The site posed a mixed chemical problem: a largely helical surface on which an exposed phenylalanine and several aliphatic side chains lay among acidic groups. A binder had to cover the nonpolar patch while leaving the nearby carboxylates either water or a polar partner. The target was the archaeal UPF0147 protein Aboo_0645, and the binder was a nanobody.

Target sequence: MSDKDKLYQEIVSMMEELSEDTSLPRNIRKGISNAKDILTKKEQALDVRIASAIFALDEIANDPNIPVHGRTMVYMIMGKLETLSKELSS

Starting nanobody: QWQLVESGGGLVQAGGSLRLSCTASGFTGTIEVMGWYRQTAGNEREWVAFISSRGGAIYADSVKGRFTISRDNAKNTVYLQMNSLKPEDTAVYYCAARIRDIGGARRYWGQGTPVTVSS

Backbone model:
Amino acid sequence: MSDKDKLYQEIVSMMEELSEDTSLPRNIRKGISNAKDILTKKEQALDVRIASAIFALDEIANDPNIPVHGRTMVYMIMGKLETLSKELSS
Amino acid sequence: QWQLVESGGGLVQAGGSLRLSCTASGFTGTIEVMGWYRQTAGNEREWVAFISSRGGAIYADSVKGRFTISRDNAKNTVYLQMNSLKPEDTAVYYCAARIRDIGGARRYWGQGTPVTVSS
């Protein structure tokens, strides 16, 4: 399993856990689930999946109702997606 | 500064078609992705379709097979061809882009273009 594959699976797992975190408002959890659905559309090229998922997560991170721990986790997921994106162009 | 300029919205009967366009202008950076969100009354915006600079497209399940996103890189324009429209597609459609420059990547939104699908 490549380092890119491990990072991808870690990102998906983080998104799954966060989308089920009942300490987050419902709209935030749904937004994270939607971003995960974007990323996991395996029939499409990974670059568009990553860029679109980052766009969706950035919108969620800027929701005024997101709790601090949720925003921190969303930014961490976005950072890992950026790293994954850079590894695609190596 | 960056502007996303939308056009093509309107009123159409169910089963009909519309084509939306969005042109990005005033940028000096790289457009990573462009696409569309929509928002119905009383609800949050939902993503519809995105297209990357390499032309890969991704669709929400609710529109897949009916909507087609395409891109004219020479014009920095994306199009959303909406076929077989349903009343459930009634929404304000927003162009969206993530654009990277020296200061990092930022999200940009168009003003929104209303689409009404009557039964």

All structures and outcomes here were predicted by a model, and none was checked by experiment. Residues are numbered sequentially along each chain, without an antibody scheme.

In the starting complex, the binder's Tyr37, Phe50, Ala96, Arg98, Arg107 and Trp109 surrounded target Phe55. CDR2 lay against target Asp47 and Val48, and the CDR3 arginines paired with target Asp58 and Glu82. Each mutant was made from and compared with the reference, meaning the best design up to that point.

## Mutant 1: Ala97Val

Ala97Val in CDR3 gave a poorer predicted binder and was set aside. Both side chains only grazed target Phe55, and binder Val33 gained a contact with that ring. These contacts did not explain the loss.

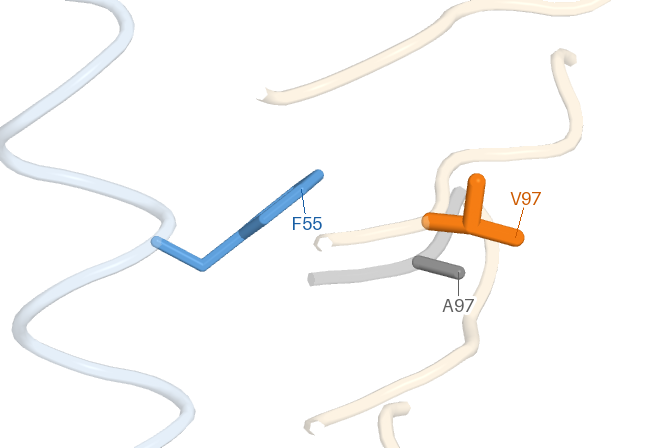
Ala97Val beside target Phe55, with the old side chain in gray, the new one in orange and the target in blue. Here and below, any dashes link polar atoms that lie close in one sampled model; the text goes by what most predictions agree on, which may be fewer bonds.

## Mutant 2: Arg54Lys

The CDR2 swap Arg54Lys was predicted to be neutral, so the reference stood. Arginine had brushed target Asp47, and lysine brushed both Asp47 and Ser89. Exchanging one flexible cation for another at the rim probably altered little.

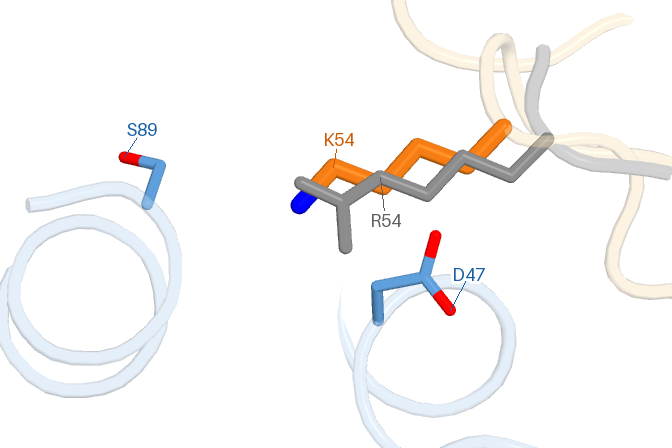
Arg54Lys with target Asp47 and Ser89.

## Mutant 3: Ala97Leu

Ala97Leu came out level in the prediction and was not kept. Like valine, leucine made only glancing contact with target Phe55, while binder Val33 settled against the ring. Since the larger leucine was tolerated, valine's cost may have come from branching next to the backbone rather than from bulk.

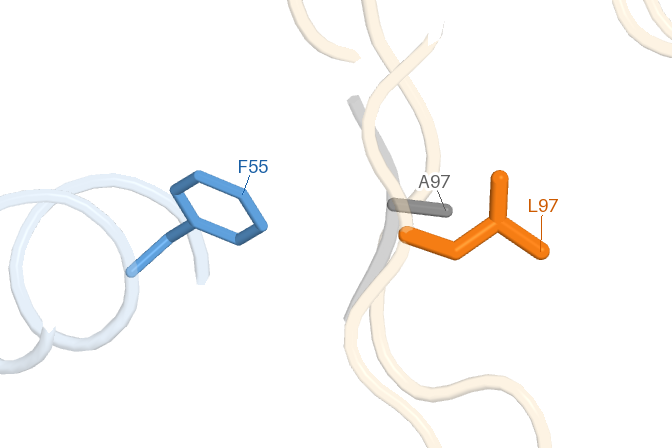
Ala97Leu next to target Phe55.

## Mutant 4: Arg107Tyr

Arg107Tyr in CDR3 brought a large predicted loss. The arginine had rested against target Phe55, Asp58 and Glu59, forming a salt bridge with Asp58. The mutant could not be placed reliably on the target, so its contacts were unknown. A rigid ring may have fitted this acidic edge badly, and arginine stayed.

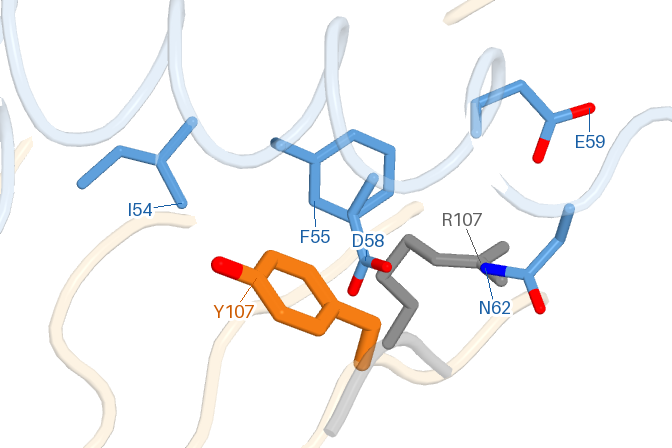
Arg107Tyr laid onto the reference pose, with target Ile54, Phe55, Asp58, Glu59 and Asn62.

## Mutant 5: Ala96Tyr

The CDR3 swap Ala96Tyr was predicted to weaken binding greatly and was dropped. Alanine's methyl group had sat directly against target Phe55, and with tyrosine the model found no dependable binding arrangement. Other binder side chains already crowded that ring, so there was probably no room for one so large.

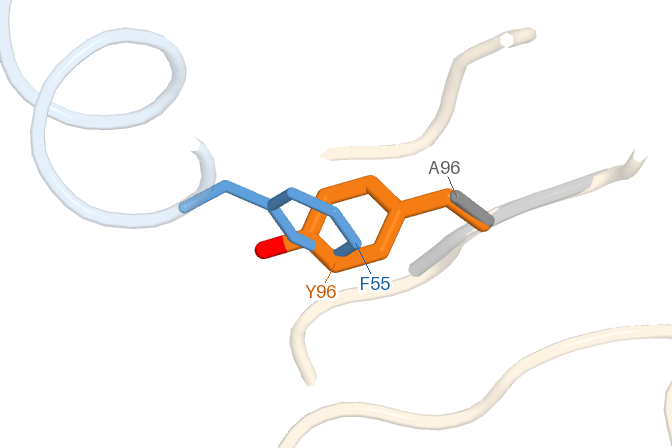
Ala96Tyr overlaid on the reference pose beside target Phe55.

## Mutant 6: Phe50Ile

Phe50Ile in CDR2 came out behind in the prediction, leaving the reference unchanged. Isoleucine still lay against target Ser52 and Phe55, but its neighbours shifted. The binder's own Ser52 lost its hydrogen bond to target Asp47, and binder Trp109 came off Phe55. New contacts, from binder Val33 to Phe55 and a salt bridge from binder Arg54 to Asp47, apparently did not compensate.

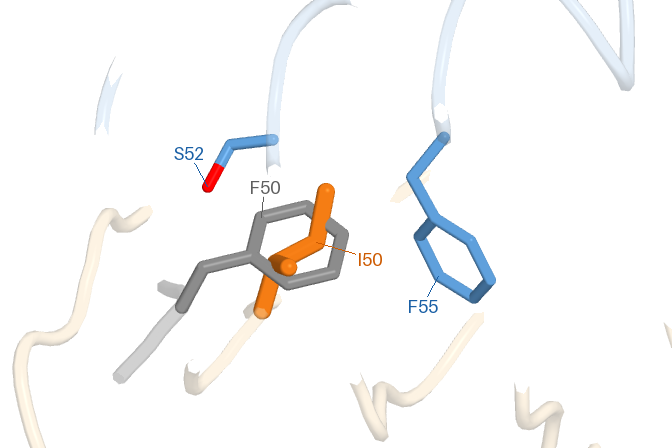
Phe50Ile with target Ser52 and Phe55.

## Mutant 7: Ala57Thr

Ala57Thr in CDR2 was a predicted gain and became the reference. Alanine had skimmed target Gln44, and threonine also reached Val48, though only lightly. It may have filled out the edge of the interface or steadied the loop, but such faint contacts left the cause uncertain.

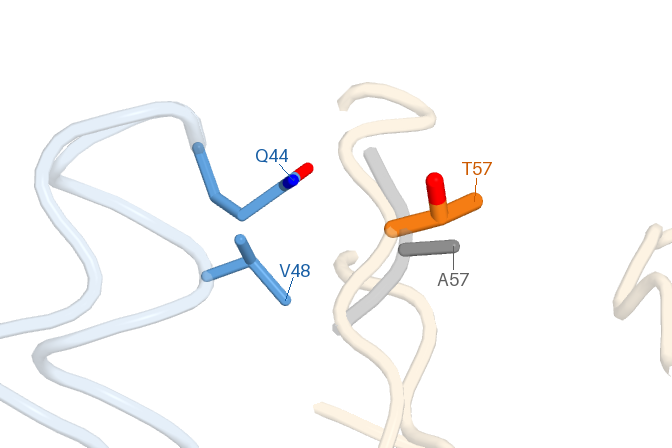
Ala57Thr near target Gln44 and Val48.

## Mutant 8: Phe50Val

Made on the Thr57 reference, Phe50Val was a far poorer predicted binder and was discarded. Valine scarcely reached target Ser52 and Phe55, which phenylalanine had covered. Binder Ile58 also lost contact with target Ile38, as did binder Trp109 with Phe55. The steeper loss than with isoleucine suggested that this position needed reach.

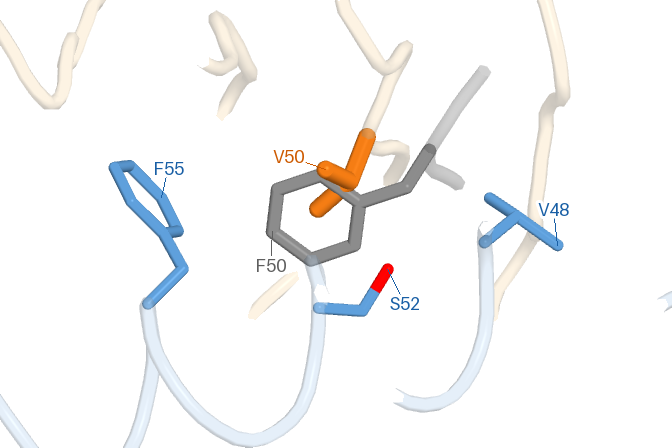
Phe50Val among target Val48, Ser52 and Phe55.

## Mutant 9: Ile51Asp

Ile51Asp in CDR2 was predicted to be deleterious and was not carried forward. Isoleucine had just touched target Val48, whereas aspartate held no consistent contact. Binder Ser52 lost its hold on target Asp47 and Val48, and binder Ala96 left Phe55. Meanwhile the binder's Tyr37 met target Glu59, its Glu44 met target Asn27, and its Arg107 hydrogen-bonded to the Phe55 backbone. This isoleucine usually faces the nanobody core, so a charge there may have disturbed the base of the loop.

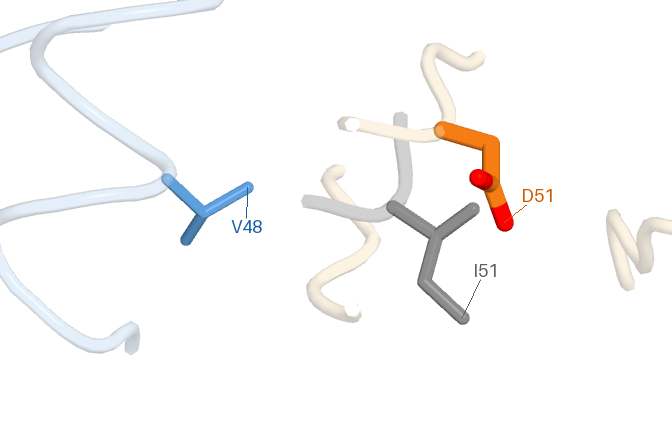
Ile51Asp with target Val48.

## Mutant 10: Gly56Asn

Gly56Asn in CDR2 came out far ahead in the prediction and joined Thr57 in the reference. Glycine had offered only a slight touch on target Val48. Asparagine nestled against target Ala45, Asp47 and Val48 and formed a hydrogen bond to Asp47. Its compact amide probably suited this spot because it covered surface while giving the carboxylate a donor.

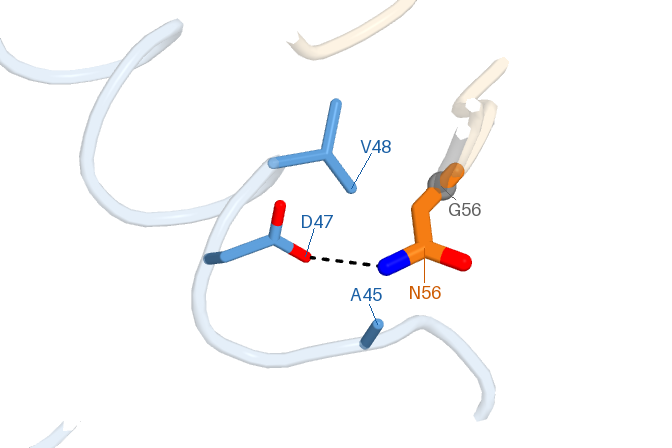
Gly56Asn with target Ala45, Asp47 and Val48.

## Mutant 11: Asn56Ile

A large predicted loss followed from Asn56Ile, and asparagine was retained. No reliable complex emerged to show what replaced its contacts with target Ala45, Asp47 and Val48. Isoleucine's side chain is of broadly similar size but cannot donate a hydrogen bond. Its branching may also have strained a turn that accepted glycine and asparagine.

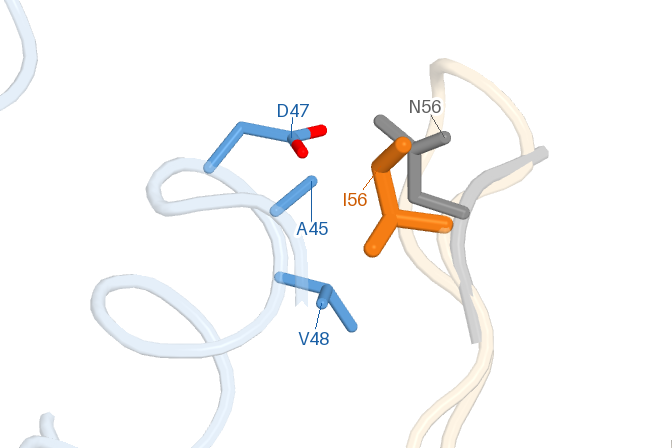
Asn56Ile laid onto the reference pose, beside target Ala45, Asp47 and Val48.

## Mutant 12: Asn56Trp

Asn56Trp fell far behind in the prediction and was rejected. Its placement on the target was too uncertain for contacts to be read. Tryptophan does carry a donor, but the bulky indole probably could not present it to target Asp47 in the space asparagine had used.

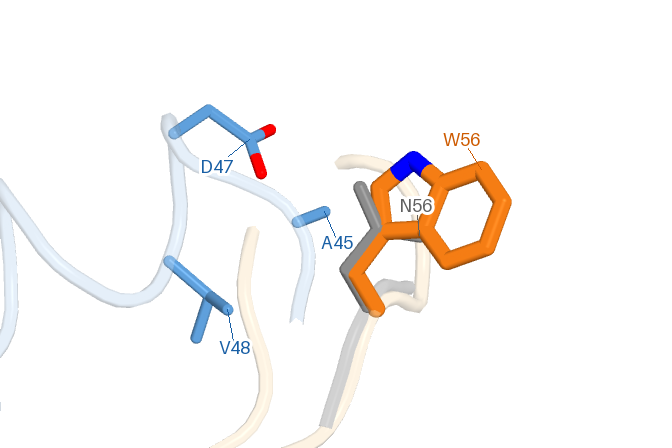
Asn56Trp with target Ala45, Asp47 and Val48.

## Mutant 13: Arg107Phe

Arg107Phe was predicted to be strongly deleterious, so the reference held. By this stage the arginine formed salt bridges with both target Asp58 and Glu59. Phenylalanine lay against target Ile54, Phe55 and Asp58 but offered neither acid a polar partner. Together with the tyrosine result, this suggested that aromatic packing was a poor trade here.

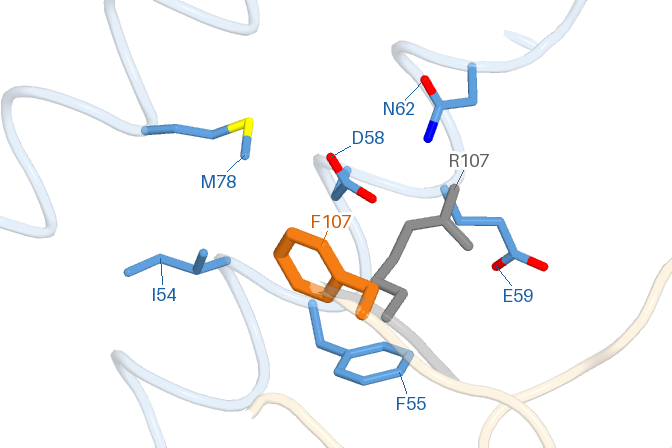
Arg107Phe among target Ile54, Phe55, Asp58, Glu59, Asn62 and Met78.

## Mutant 14: Arg107Lys

Arg107Lys made a poorer predicted binder and was not adopted. Lysine preserved the packing against target Phe55, Asp58 and Glu59 and the salt bridge to Glu59, but lost the bridge to Asp58. Its ammonium group seemed unable to span both acids as the broader guanidinium had.

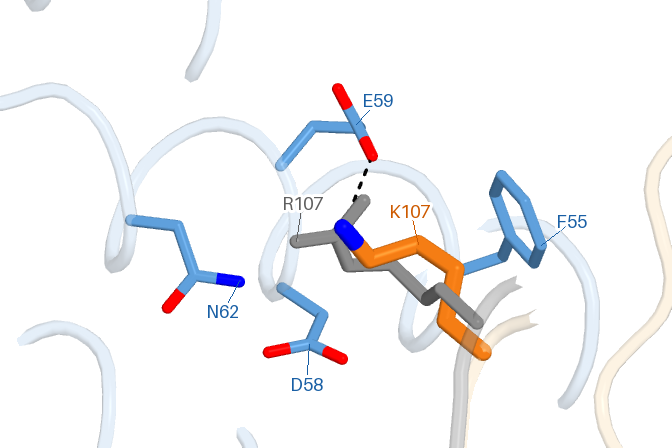
Arg107Lys with target Phe55, Asp58, Glu59 and Asn62.

## Mutant 15: Arg107Asn

Arg107Asn was predicted to strengthen binding and entered the reference alongside Asn56 and Thr57. Asparagine stayed against target Phe55 and hydrogen-bonded to its backbone and to target Glu59. Both of the arginine's salt bridges disappeared, as did one between binder Arg98 and target Glu82. Well-placed hydrogen bonds from a short side chain apparently counted for more than charge at this position.

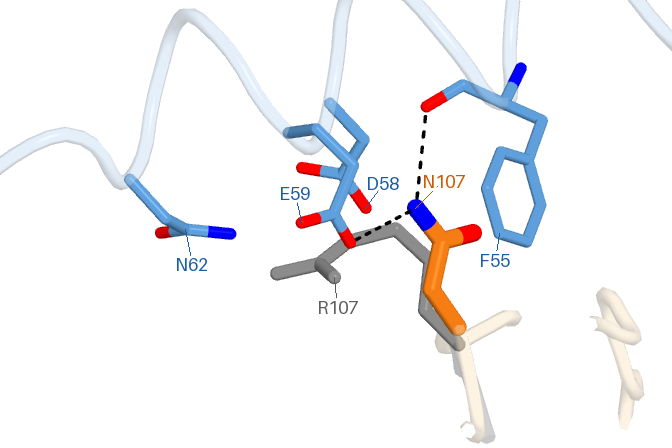
Arg107Asn with target Phe55, Asp58, Glu59 and Asn62.

## Mutant 16: Phe50Met

Phe50Met left predicted binding about the same, and phenylalanine stayed. Methionine kept the contact with target Ser52 but not with Phe55, while binder Ile58 exchanged target Ile38 for Arg49. An aromatic ring therefore seemed dispensable, with a long, flexible chain serving where the shorter, branched isoleucine and valine had not.

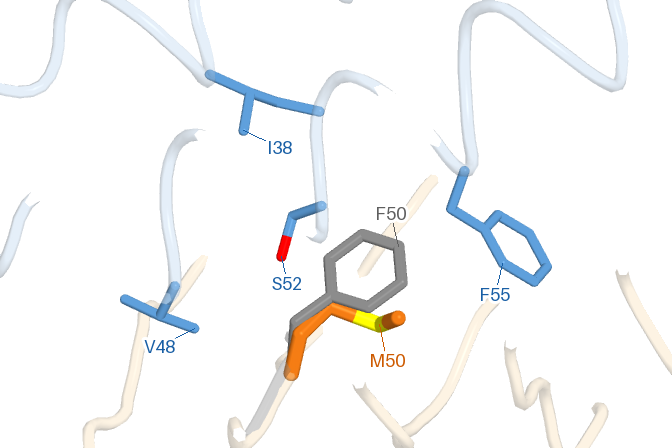
Phe50Met among target Ile38, Val48, Ser52 and Phe55.

## Mutant 17: Thr57Val

Thr57Val was neutral in the prediction and was not kept. Both residues lightly touched target Gln44 and Val48. Valine has threonine's shape without its hydroxyl, so the earlier gain over alanine probably came from shape rather than hydrogen bonding.

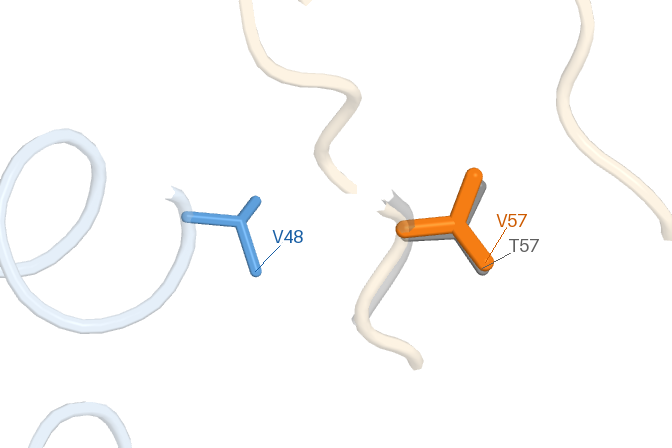
Thr57Val beside target Val48.

## Mutant 18: Arg98Phe

Arg98Phe in CDR3 produced a large predicted loss, and the reference remained. Arginine had stretched along target Ile54, Phe55 and Asp58 and formed a salt bridge with Asp58, whereas phenylalanine kept only Ile54. Binder Asn107 gained contact with Asp58, and binder Glu32 no longer sat close to the like-charged target Glu82. Neither change seemed enough to replace a side chain that supplied both packing and a countercharge.

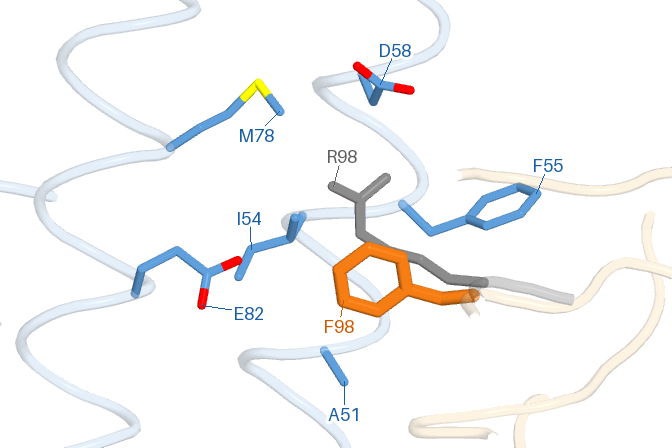
Arg98Phe with target Ala51, Ile54, Phe55, Asp58, Met78 and Glu82.

## The resulting design

The best design of the series carried Gly56Asn, Ala57Thr and Arg107Asn. It was a far better predicted binder than the start, and its interface was modelled with confidence.

Final nanobody: QWQLVESGGGLVQAGGSLRLSCTASGFTGTIEVMGWYRQTAGNEREWVAFISSRGNTIYADSVKGRFTISRDNAKNTVYLQMNSLKPEDTAVYYCAARIRDIGGARNYWGQGTPVTVSS

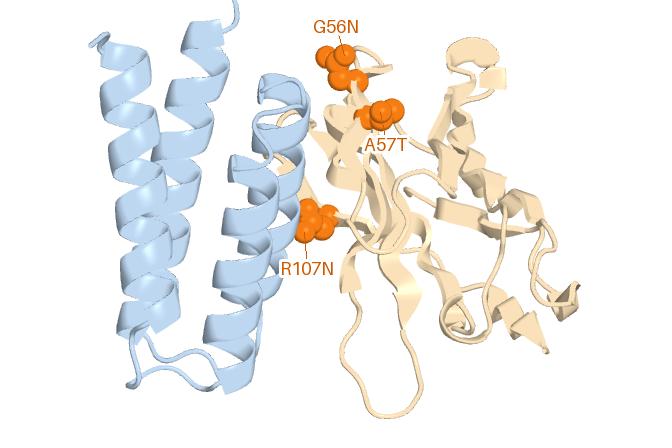
The whole final complex, with the target in pale blue, the binder in pale orange and the side chains that differ from the start as orange spheres.

## What this target wanted

The predictions favored a close-fitting shell around target Phe55, including binder Tyr37, Phe50, Ala96 and Trp109. Small alanine was preferred over tyrosine at binder position 96, and position 50 called for a nonpolar side chain with reach, either phenylalanine or methionine. Binder Trp47 and Ile58, never varied, covered target Ile38 and Lys41.

Around that centre, the predictions favored polar partners matched to the target's acids: asparagine at binder position 56 for Asp47, arginine at 98 for Asp58, and asparagine at 107 for Glu59 and the Phe55 backbone. A small branched residue, threonine or valine, suited position 57.

In the binder, they disfavored aromatic rings at 56, 96, 98 and 107, isoleucine at 50 and 56, valine at 50 and 97, aspartate at 51, and lysine at 107. Overall, the predictions favored compact hydrogen-bonding groups beside the carboxylates over added hydrophobic bulk.